Target, a cytoplasmic protein from Enterobacterales: MLAEIIKRCLNNDAGCKSIYHSEKIDTQAEVSIVVNLWEINGEITLLLTREDDLIPASDSVCPECWIKWEVLNAEDVGITPRYASFTSECQQNYWLKRHLPLS

Starting binder, a nanobody (VHH): AVQLQASGGGFVQPGGSLRLSCAASGFTFSRYGMGWFRQAPGKEREFVSAIYWDGGGTSYADSVKGRFTISRDNSKNTVYLQMNSLRAEDTATYYCAAWASQGSSREGNNTYWGQGTQVTVSS

Predicted complex (target, then binder):
Amino acid sequence: MLAEIIKRCLNNDAGCKSIYHSEKIDTQAEVSIVVNLWEINGEITLLLTREDDLIPASDSVCPECWIKWEVLNAEDVGITPRYASFTSECQQNYWLKRHLPLS
Amino acid sequence: AVQLQASGGGFVQPGGSLRLSCAASGFTFSRYGMGWFRQAPGKEREFVSAIYWDGGGTSYADSVKGRFTISRDNSKNTVYLQMNSLRAEDTATYYCAAWASQGSSREGNNTYWGQGTQVTVSS
């Protein structure tokens, strides 16, 4: 389940290894861009792409950002969904709560 | 239409060398990270190597460090994998992949894949 492996990576759980990490500041667009590849339990390769505003709105509780998760393995690894995207951490957290325990 | 065309595979003896190429079209190549993955028969697809969008950083699986070198030529829209000191365990289909690393993370597609090229190292 995609939500479970996302939560493991966000918690830095044992078995989640960052195998590629890049950060870039795009000053023209005024954002930072982070790309991570994670290897989970030696089996699953998960791509995170995240773009954050350099200067978030002053009154925003949950500033806009662009978060994309994609499973890079062949389809036979049985992870569903294979893709999720969010436009804020609040949206990501809501989605994770909805797709994790008791739901 | 996005295309990643991997080539350069073949049959080689242990200790030999091969150079793989992956030619890209249909996207702004200089904004994408590139990588190589491989899959041997009966095994899961595994990470081999990755290179930053600007060529400024590389990463390698432990099993290939010191033997393989990833590079890219943004003027030719091509990523390369130089494979030296090849071993029987390097036998696999090698796939190139591309993922957005700059200014395009809002698009619906995160990753593009090539069709793969076969590398066979005869022990």

The site lay mostly on β-strands of the target. It combined hydrophobic and aromatic side chains, including I19, Y20, V35, L37, L47 and W66, with charged ones such as K24, E51, D53, K68 and E70, and extended to a loop bearing L72. Residues are numbered sequentially along each chain, not by an antibody scheme. All structures and binding effects described here were predicted by computation, not measured.

In the starting design, the binder's CDR2 met the target between I19 and K24 through A50, Y52, W53 and S59. In CDR3, W99 rested against target Y20, L37 and L47, R106 lay against target W66, and T111 hydrogen-bonded to target E70. Framework residues F37 and W113 contacted target L72. Each variant was made from the best design so far and compared with it, and all edits were on the binder.

For W99Y/T111Y, the predicted consequence for complex formation was a loss. Before the edits, W99 had covered target Y20, L37 and L47, while T111 had bonded to target E70 and touched L72. The variant could not be placed on the target with confidence, so its contacts were unknown. Tyrosine offers less nonpolar surface than tryptophan and needs much more room than threonine, so either CDR3 edit could have been responsible. The starting design was retained.

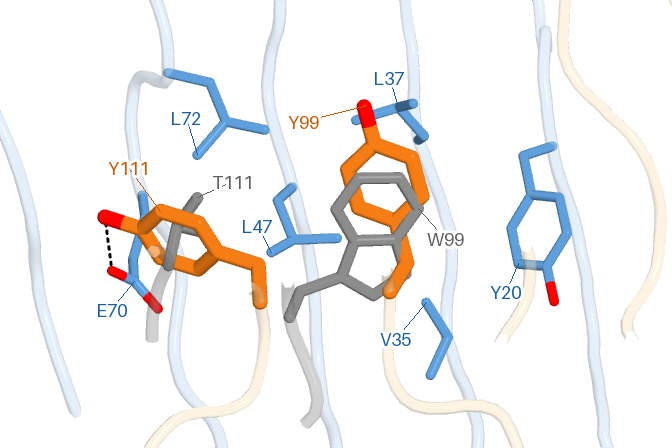
W99Y/T111Y near target Y20, V35, L37, L47, E70 and L72, with old side chains in gray, new ones in orange and target residues in blue. In every panel, a dashed line is a polar contact in that particular model; the description keeps to bonds found in a majority of the models.

The computed effect of S105V on binding was favorable. Serine at this CDR3 position had only grazed target T49, E51 and W66. Valine packed against these residues and formed a backbone hydrogen bond to E51. The neighboring binder residue R106 gained a salt bridge to target E51, although binder Q102 lost contact with target I33. Valine is branched at its β-carbon and favors an extended backbone, so it may have both filled space and aligned the loop with the target strand. S105V was carried forward.

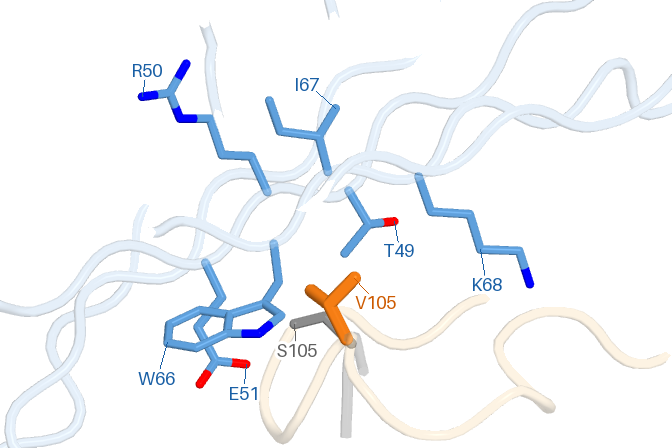
S105V beside target T49, R50, E51, W66, I67 and K68.

In variant S59M/N110A, predicted affinity fell sharply relative to the best design so far. S59 in CDR2 had hydrogen-bonded to the backbone of target I19, whereas N110 in CDR3 had made only marginal contact with target T49 and K68. No reliable bound arrangement emerged for the variant. Replacing a small hydroxyl side chain with a long nonpolar one next to the target backbone was a plausible cause, but its effect could not be separated from that of N110A. Neither edit was kept.

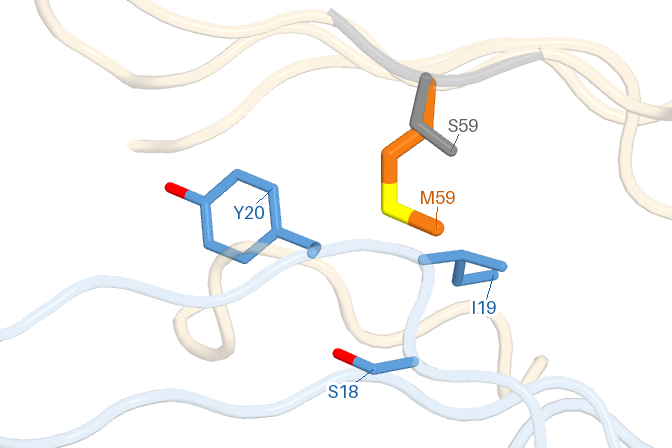
S59M near target S18, I19 and Y20, with the variant superimposed on the earlier design's pose.

With I51L, modelled affinity was compromised. This CDR2 residue only brushed target Y20, whether it was isoleucine or leucine. The differences appeared in CDR3, where Q102 regained its contact with target I33 and V105 lost its backbone hydrogen bond to target E51. That pattern suggested an indirect effect, in which altered branching changed the packing within the nanobody and shifted another loop. Isoleucine was retained.

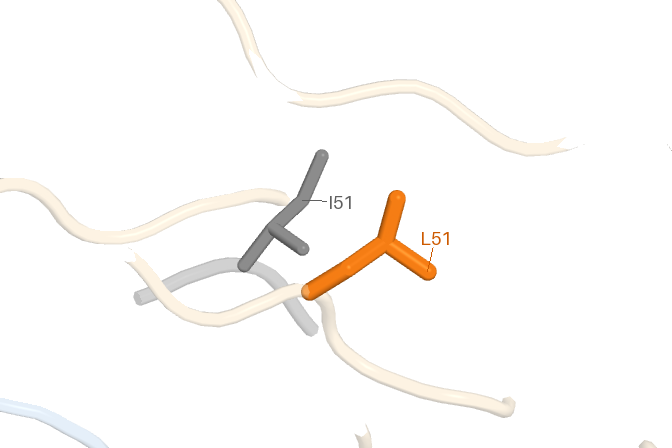
I51L, with no target residue near enough to be drawn.

The expected binding outcome for A50L/R106S, set against the best design so far, was a large loss. A50 in CDR2 had sat against target Y20, and R106 had paired with target E51 while lying on W66. The variant's position on the target was too uncertain to assign contacts. Leucine may have crowded Y20, and serine has neither the charge nor the reach of arginine, but the share of each edit was unresolved. Both were dropped.

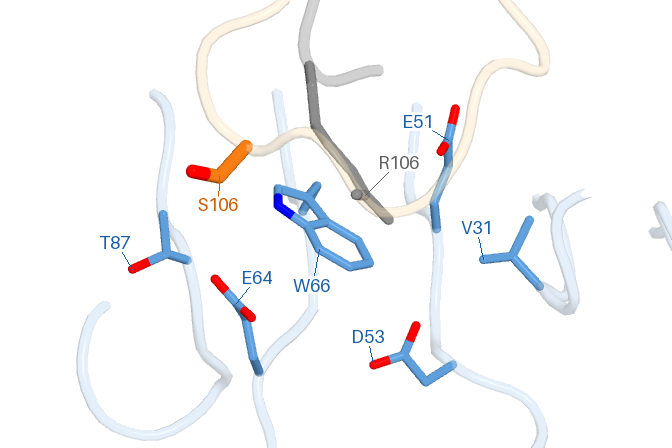
R106S among target V31, E51, D53, E64, W66 and T87.

V105S/T111L gave an interface predicted to be worse than that of the best design so far. The first edit removed the valine that had packed against target T49, E51 and W66. The second removed the hydroxyl from a residue that had hydrogen-bonded to target E70 and contacted L72. No dependable model of the complex was obtained. Serine had already fared worse than valine at position 105, so the result said little about T111L itself. The variant was set aside.

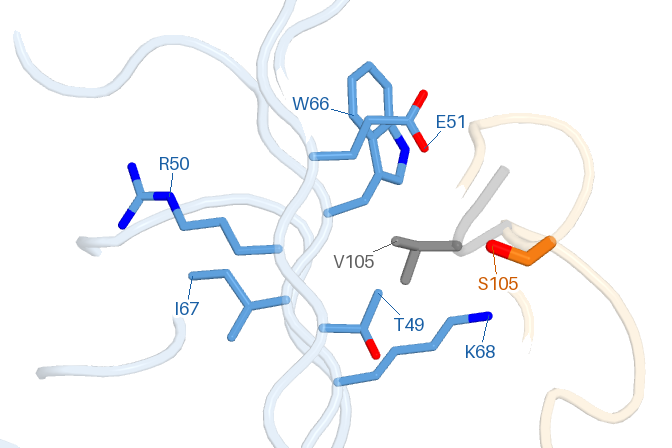
V105S beside target T49, R50, E51, W66, I67 and K68.

For N110Y, the modelled consequence for complex formation was a large loss. Asparagine had made only light contact with target T49 and K68, and the tyrosine variant could not be positioned reliably, so the contacts did not explain the size of the effect. There may have been no room for an aromatic ring, or asparagine may have helped to shape CDR3. A residue with little direct contact can still be hard to replace, and N110 was kept.

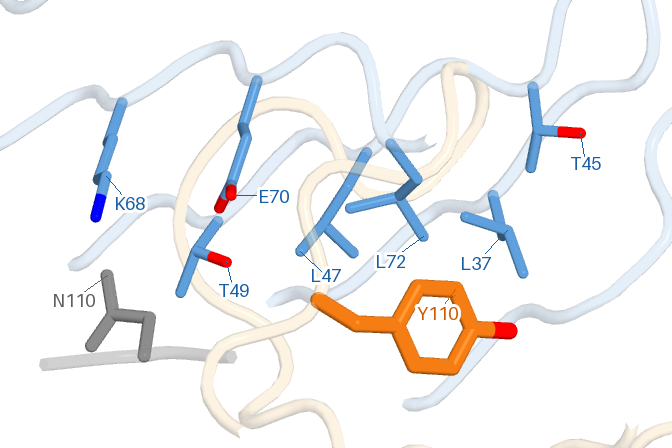
N110Y near target L37, T45, L47, T49, K68, E70 and L72, with the variant superimposed on the earlier design's pose.

A100W had essentially no predicted effect on binding. Alanine at this CDR3 position had skimmed target V35, and tryptophan skimmed V35 and T49 without settling against either. The much larger side chain was apparently accommodated, but added nonpolar surface generally helps only when it is buried against the partner. The best design so far kept its alanine.

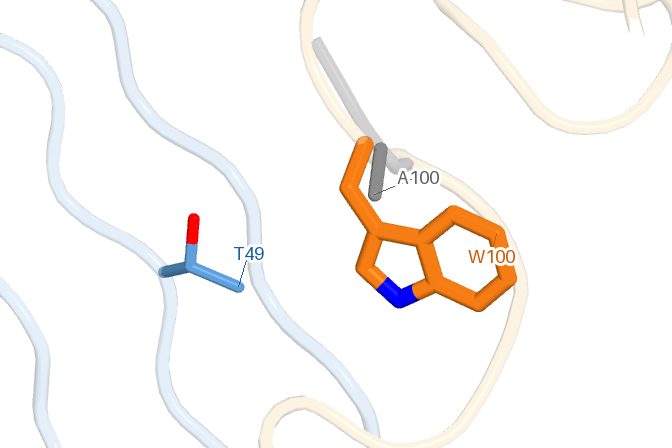
A100W beside target T49.

In variant Y52R, computed affinity roughly matched that of the best design so far. Y52 in CDR2 had packed against target Y20 and H21 and hydrogen-bonded to the H21 backbone. Arginine preserved only the contact with Y20, which its long side chain could supply without an aromatic ring. The interactions with H21 therefore seemed dispensable, or their loss was offset in some way the contacts did not reveal. The edit was not adopted.

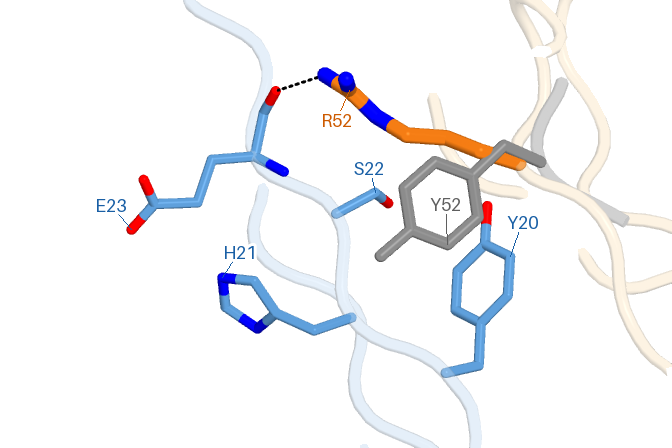
Y52R alongside target Y20, H21, S22 and E23.

The predicted binding outcome for S101P was a loss. In the best design so far, S101 in CDR3 had hydrogen-bonded to target Y20, whereas proline made no persistent contact with the target. Proline lacks both the hydroxyl and the backbone NH of serine and restricts loop geometry, any of which could have mattered. A close approach of like charges, binder E44 and target E43, also disappeared, but this evidently did not compensate. Serine stayed in place.

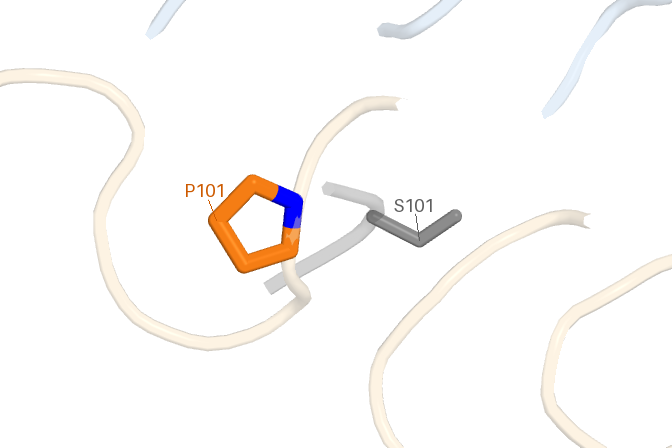
S101P, with the old binder superimposed on the new pose and no target residue near enough to be drawn.

With S59Y/V105S, expected affinity was severely compromised. S59 had bonded to the backbone of target I19, and V105 had supplied packing around target T49, E51 and W66 as well as a backbone bond to E51. The variant had no well-defined placement on the target. The return to serine at position 105 probably accounted for part of the loss, and a bulky ring at position 59 may have added to it. Both edits were discarded.

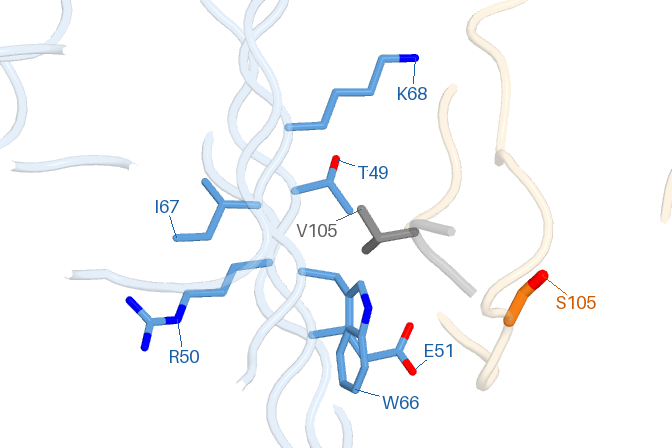
V105S near target T49, R50, E51, W66, I67 and K68, with the variant superimposed on the earlier design's pose.

Y52F/V105T gave a modelled interface that was probably worse than that of the best design so far. Phenylalanine, lacking the tyrosine hydroxyl, lost the bond to target H21 and lay against Y20, S22 and V35. Threonine lost the valine's contacts with target T49, E51 and W66 and only grazed S85. Binder W99 and Q102 also came away from target Y20 and K24, respectively. Threonine resembles valine in shape but is polar, which may suit position 105 less well, although the paired edits left this uncertain. Neither was carried forward.

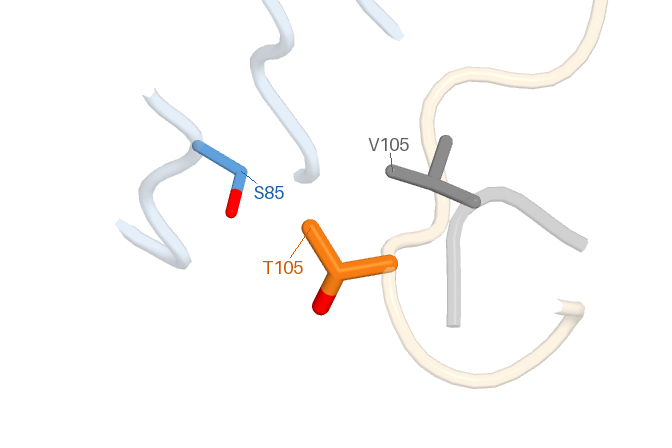
V105T near target S85, with the old binder superimposed on the new pose.

For R31Y, the predicted consequence for complex formation was a gain. Arginine at this CDR1 position had scarcely reached target D26, and tyrosine made no lasting contact with the target, so direct contacts did not explain the improvement. Elsewhere, binder E44 no longer sat close to the like-charged target E43. Reduced repulsion may have contributed, although the same change had also occurred in variants that did not improve. R31Y joined S105V in the best design so far.

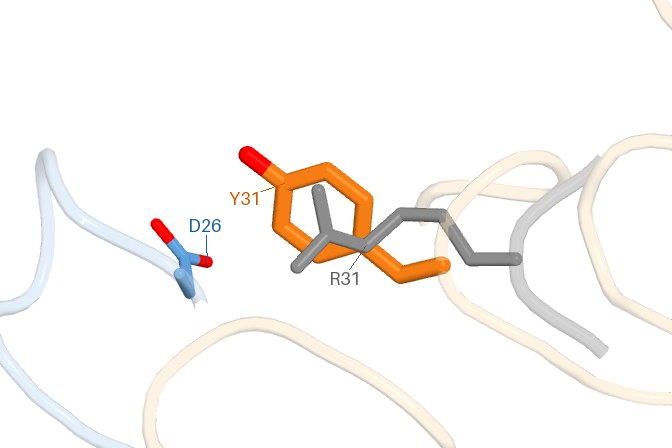
R31Y and target D26.

The computed effect of Y52D/Q102G on binding was favorable. Y52 had lain along target Y20, H21 and S22, with a bond to the H21 backbone. Aspartate instead hydrogen-bonded to Y20 and S22, bonded to Y20 through its backbone as well, and formed a salt bridge with target K24. Q102 had rested against K24, whereas glycine only brushed target D26 and I33. Binder D54 also gained a salt bridge to K24, and F47 reached target L37, while binder F37, E44 and W99 lost contact with target T45, V77 and L37, respectively. Removing the glutamine may have opened the lysine to the acidic CDR2 residues, but neither edit was tested alone. Both were carried forward.

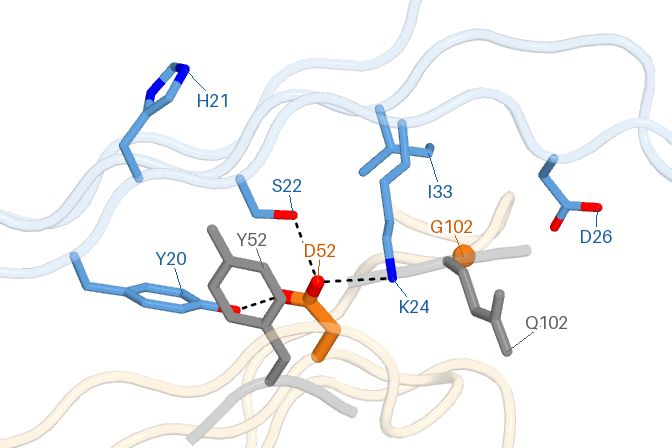
Y52D/Q102G among target Y20, H21, S22, K24, D26 and I33.

In variant R106V, predicted affinity decreased greatly. In the best design so far, arginine had formed salt bridges with target E51 and D53, made a backbone hydrogen bond to E51 and lain against W66. Valine kept only the W66 contact. The losses extended to the hydrogen bonds from binder S104 to target E51 and from binder R45 to target L72, although binder W99 regained target L37. Nonpolar contact alone appeared insufficient here, and the long, positive side chain probably anchored the surrounding loop. R106 was retained.

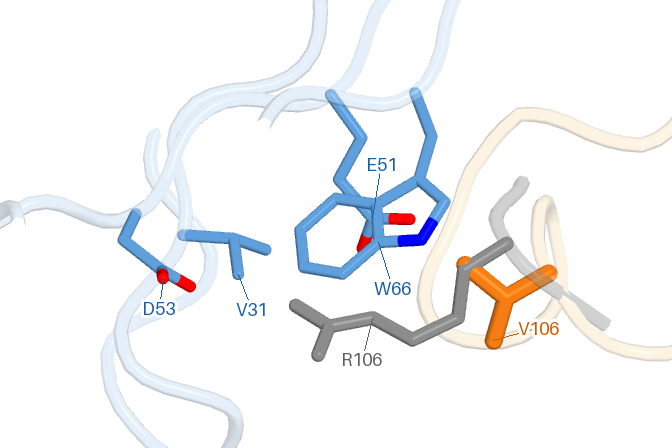
R106V beside target V31, E51, D53 and W66.

With D54P, modelled affinity was reduced. Aspartate had packed against target K24 and formed a salt bridge with it, whereas proline hardly reached the lysine. The salt bridge from binder D52 to K24 vanished too, as did the packing of binder V105 against target K68. New contacts from binder W53 to target D26 and from binder N110 to K68 did not make up the difference. The missing negative charge, perhaps together with a distorted CDR2 turn, was the likely cause. D54 was kept.

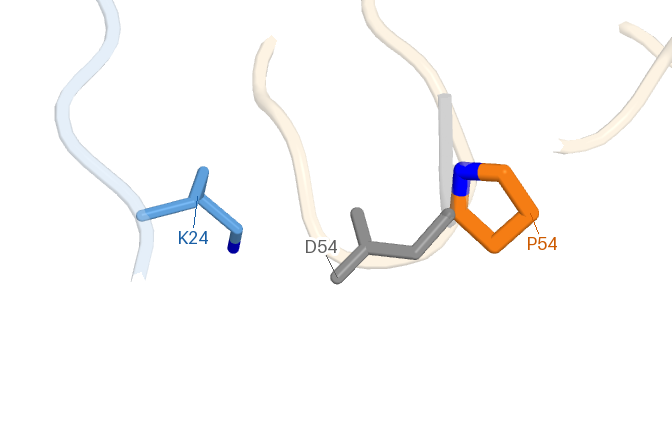
D54P beside target K24.

The expected binding outcome for S59Y/W99L, compared with the best design so far, was a large loss. Tyrosine gave up the serine's bond to the backbone of target I19, bonding instead to that of H21 and lying against Y20 and H21. Leucine contacted target Y20 but left V35 and L47, which tryptophan had covered. Binder D52 and S104 lost their backbone bonds to target Y20 and E51, respectively, suggesting that both loops had shifted. Every variant with a larger residue at position 59 had fared far worse, but each carried a second edit, so the cause was not isolated. The variant was rejected.

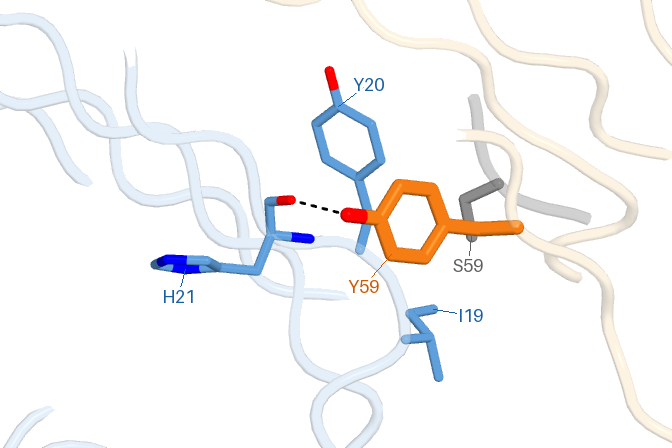
S59Y alongside target I19, Y20 and H21.

D54N/R106D gave an interface predicted to be far worse than that of the best design so far. D54 had paired with target K24, and R106 with target E51 and D53, but neither replacement held any steady contact with the target. As with R106V, binder S104 and R45 lost their hydrogen bonds to target E51 and L72. Asparagine removed the charge facing the lysine, and aspartate presumably was repelled by the acidic patch. Single edits had shown both positions to be sensitive, so both may have contributed. Neither edit was kept.

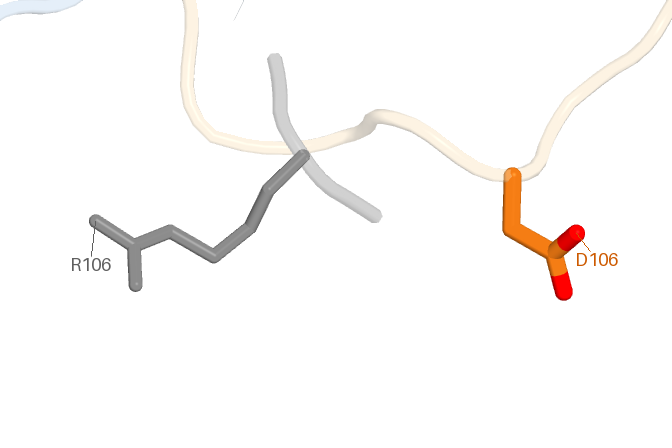
R106D, with the old binder superimposed on the new pose and no target residue near enough to be drawn.

The best design overall carried R31Y/Y52D/Q102G/S105V: AVQLQASGGGFVQPGGSLRLSCAASGFTFSYYGMGWFRQAPGKEREFVSAIDWDGGGTSYADSVKGRFTISRDNSKNTVYLQMNSLRAEDTATYYCAAWASGGSVREGNNTYWGQGTQVTVSS

It was predicted to bind far better than the starting design, and its interface was modelled with moderate confidence.

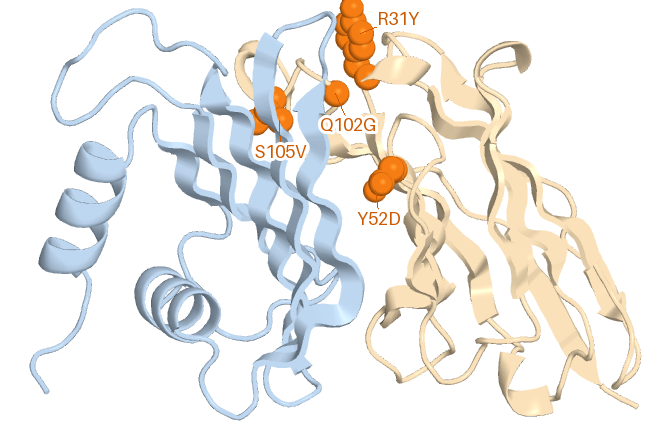
The whole final complex, with the target in pale blue, the binder in pale orange and the side chains that differ from the start as orange spheres.

Overall, the predictions favored a binder that matched the charged patches of this target and covered the nonpolar surface of its strands. In CDR3, the clearest preferences were for valine over serine at position 105, against target T49, E51 and W66, and for a long, positive arginine at 106, facing target E51 and D53. Backbone hydrogen bonds from this loop to target E51, K68 and E70 accompanied those side chains. In CDR2, the predictions favored aspartate at 54 facing target K24, joined by aspartate at 52 when CDR3 carried glycine at 102. Tyrosine was preferred to arginine at 31 for reasons that remained unclear. On evidence from paired edits only, they also favored keeping small residues at 50 and 59 beside target I19 and Y20, tryptophan at 99 over target V35 and L47, and threonine at 111 beside target E70 and L72. They argued against removing or reversing the charge at 106, placing proline at 54 or 101, introducing a bulky ring at 110, and even exchanging isoleucine for leucine at 51.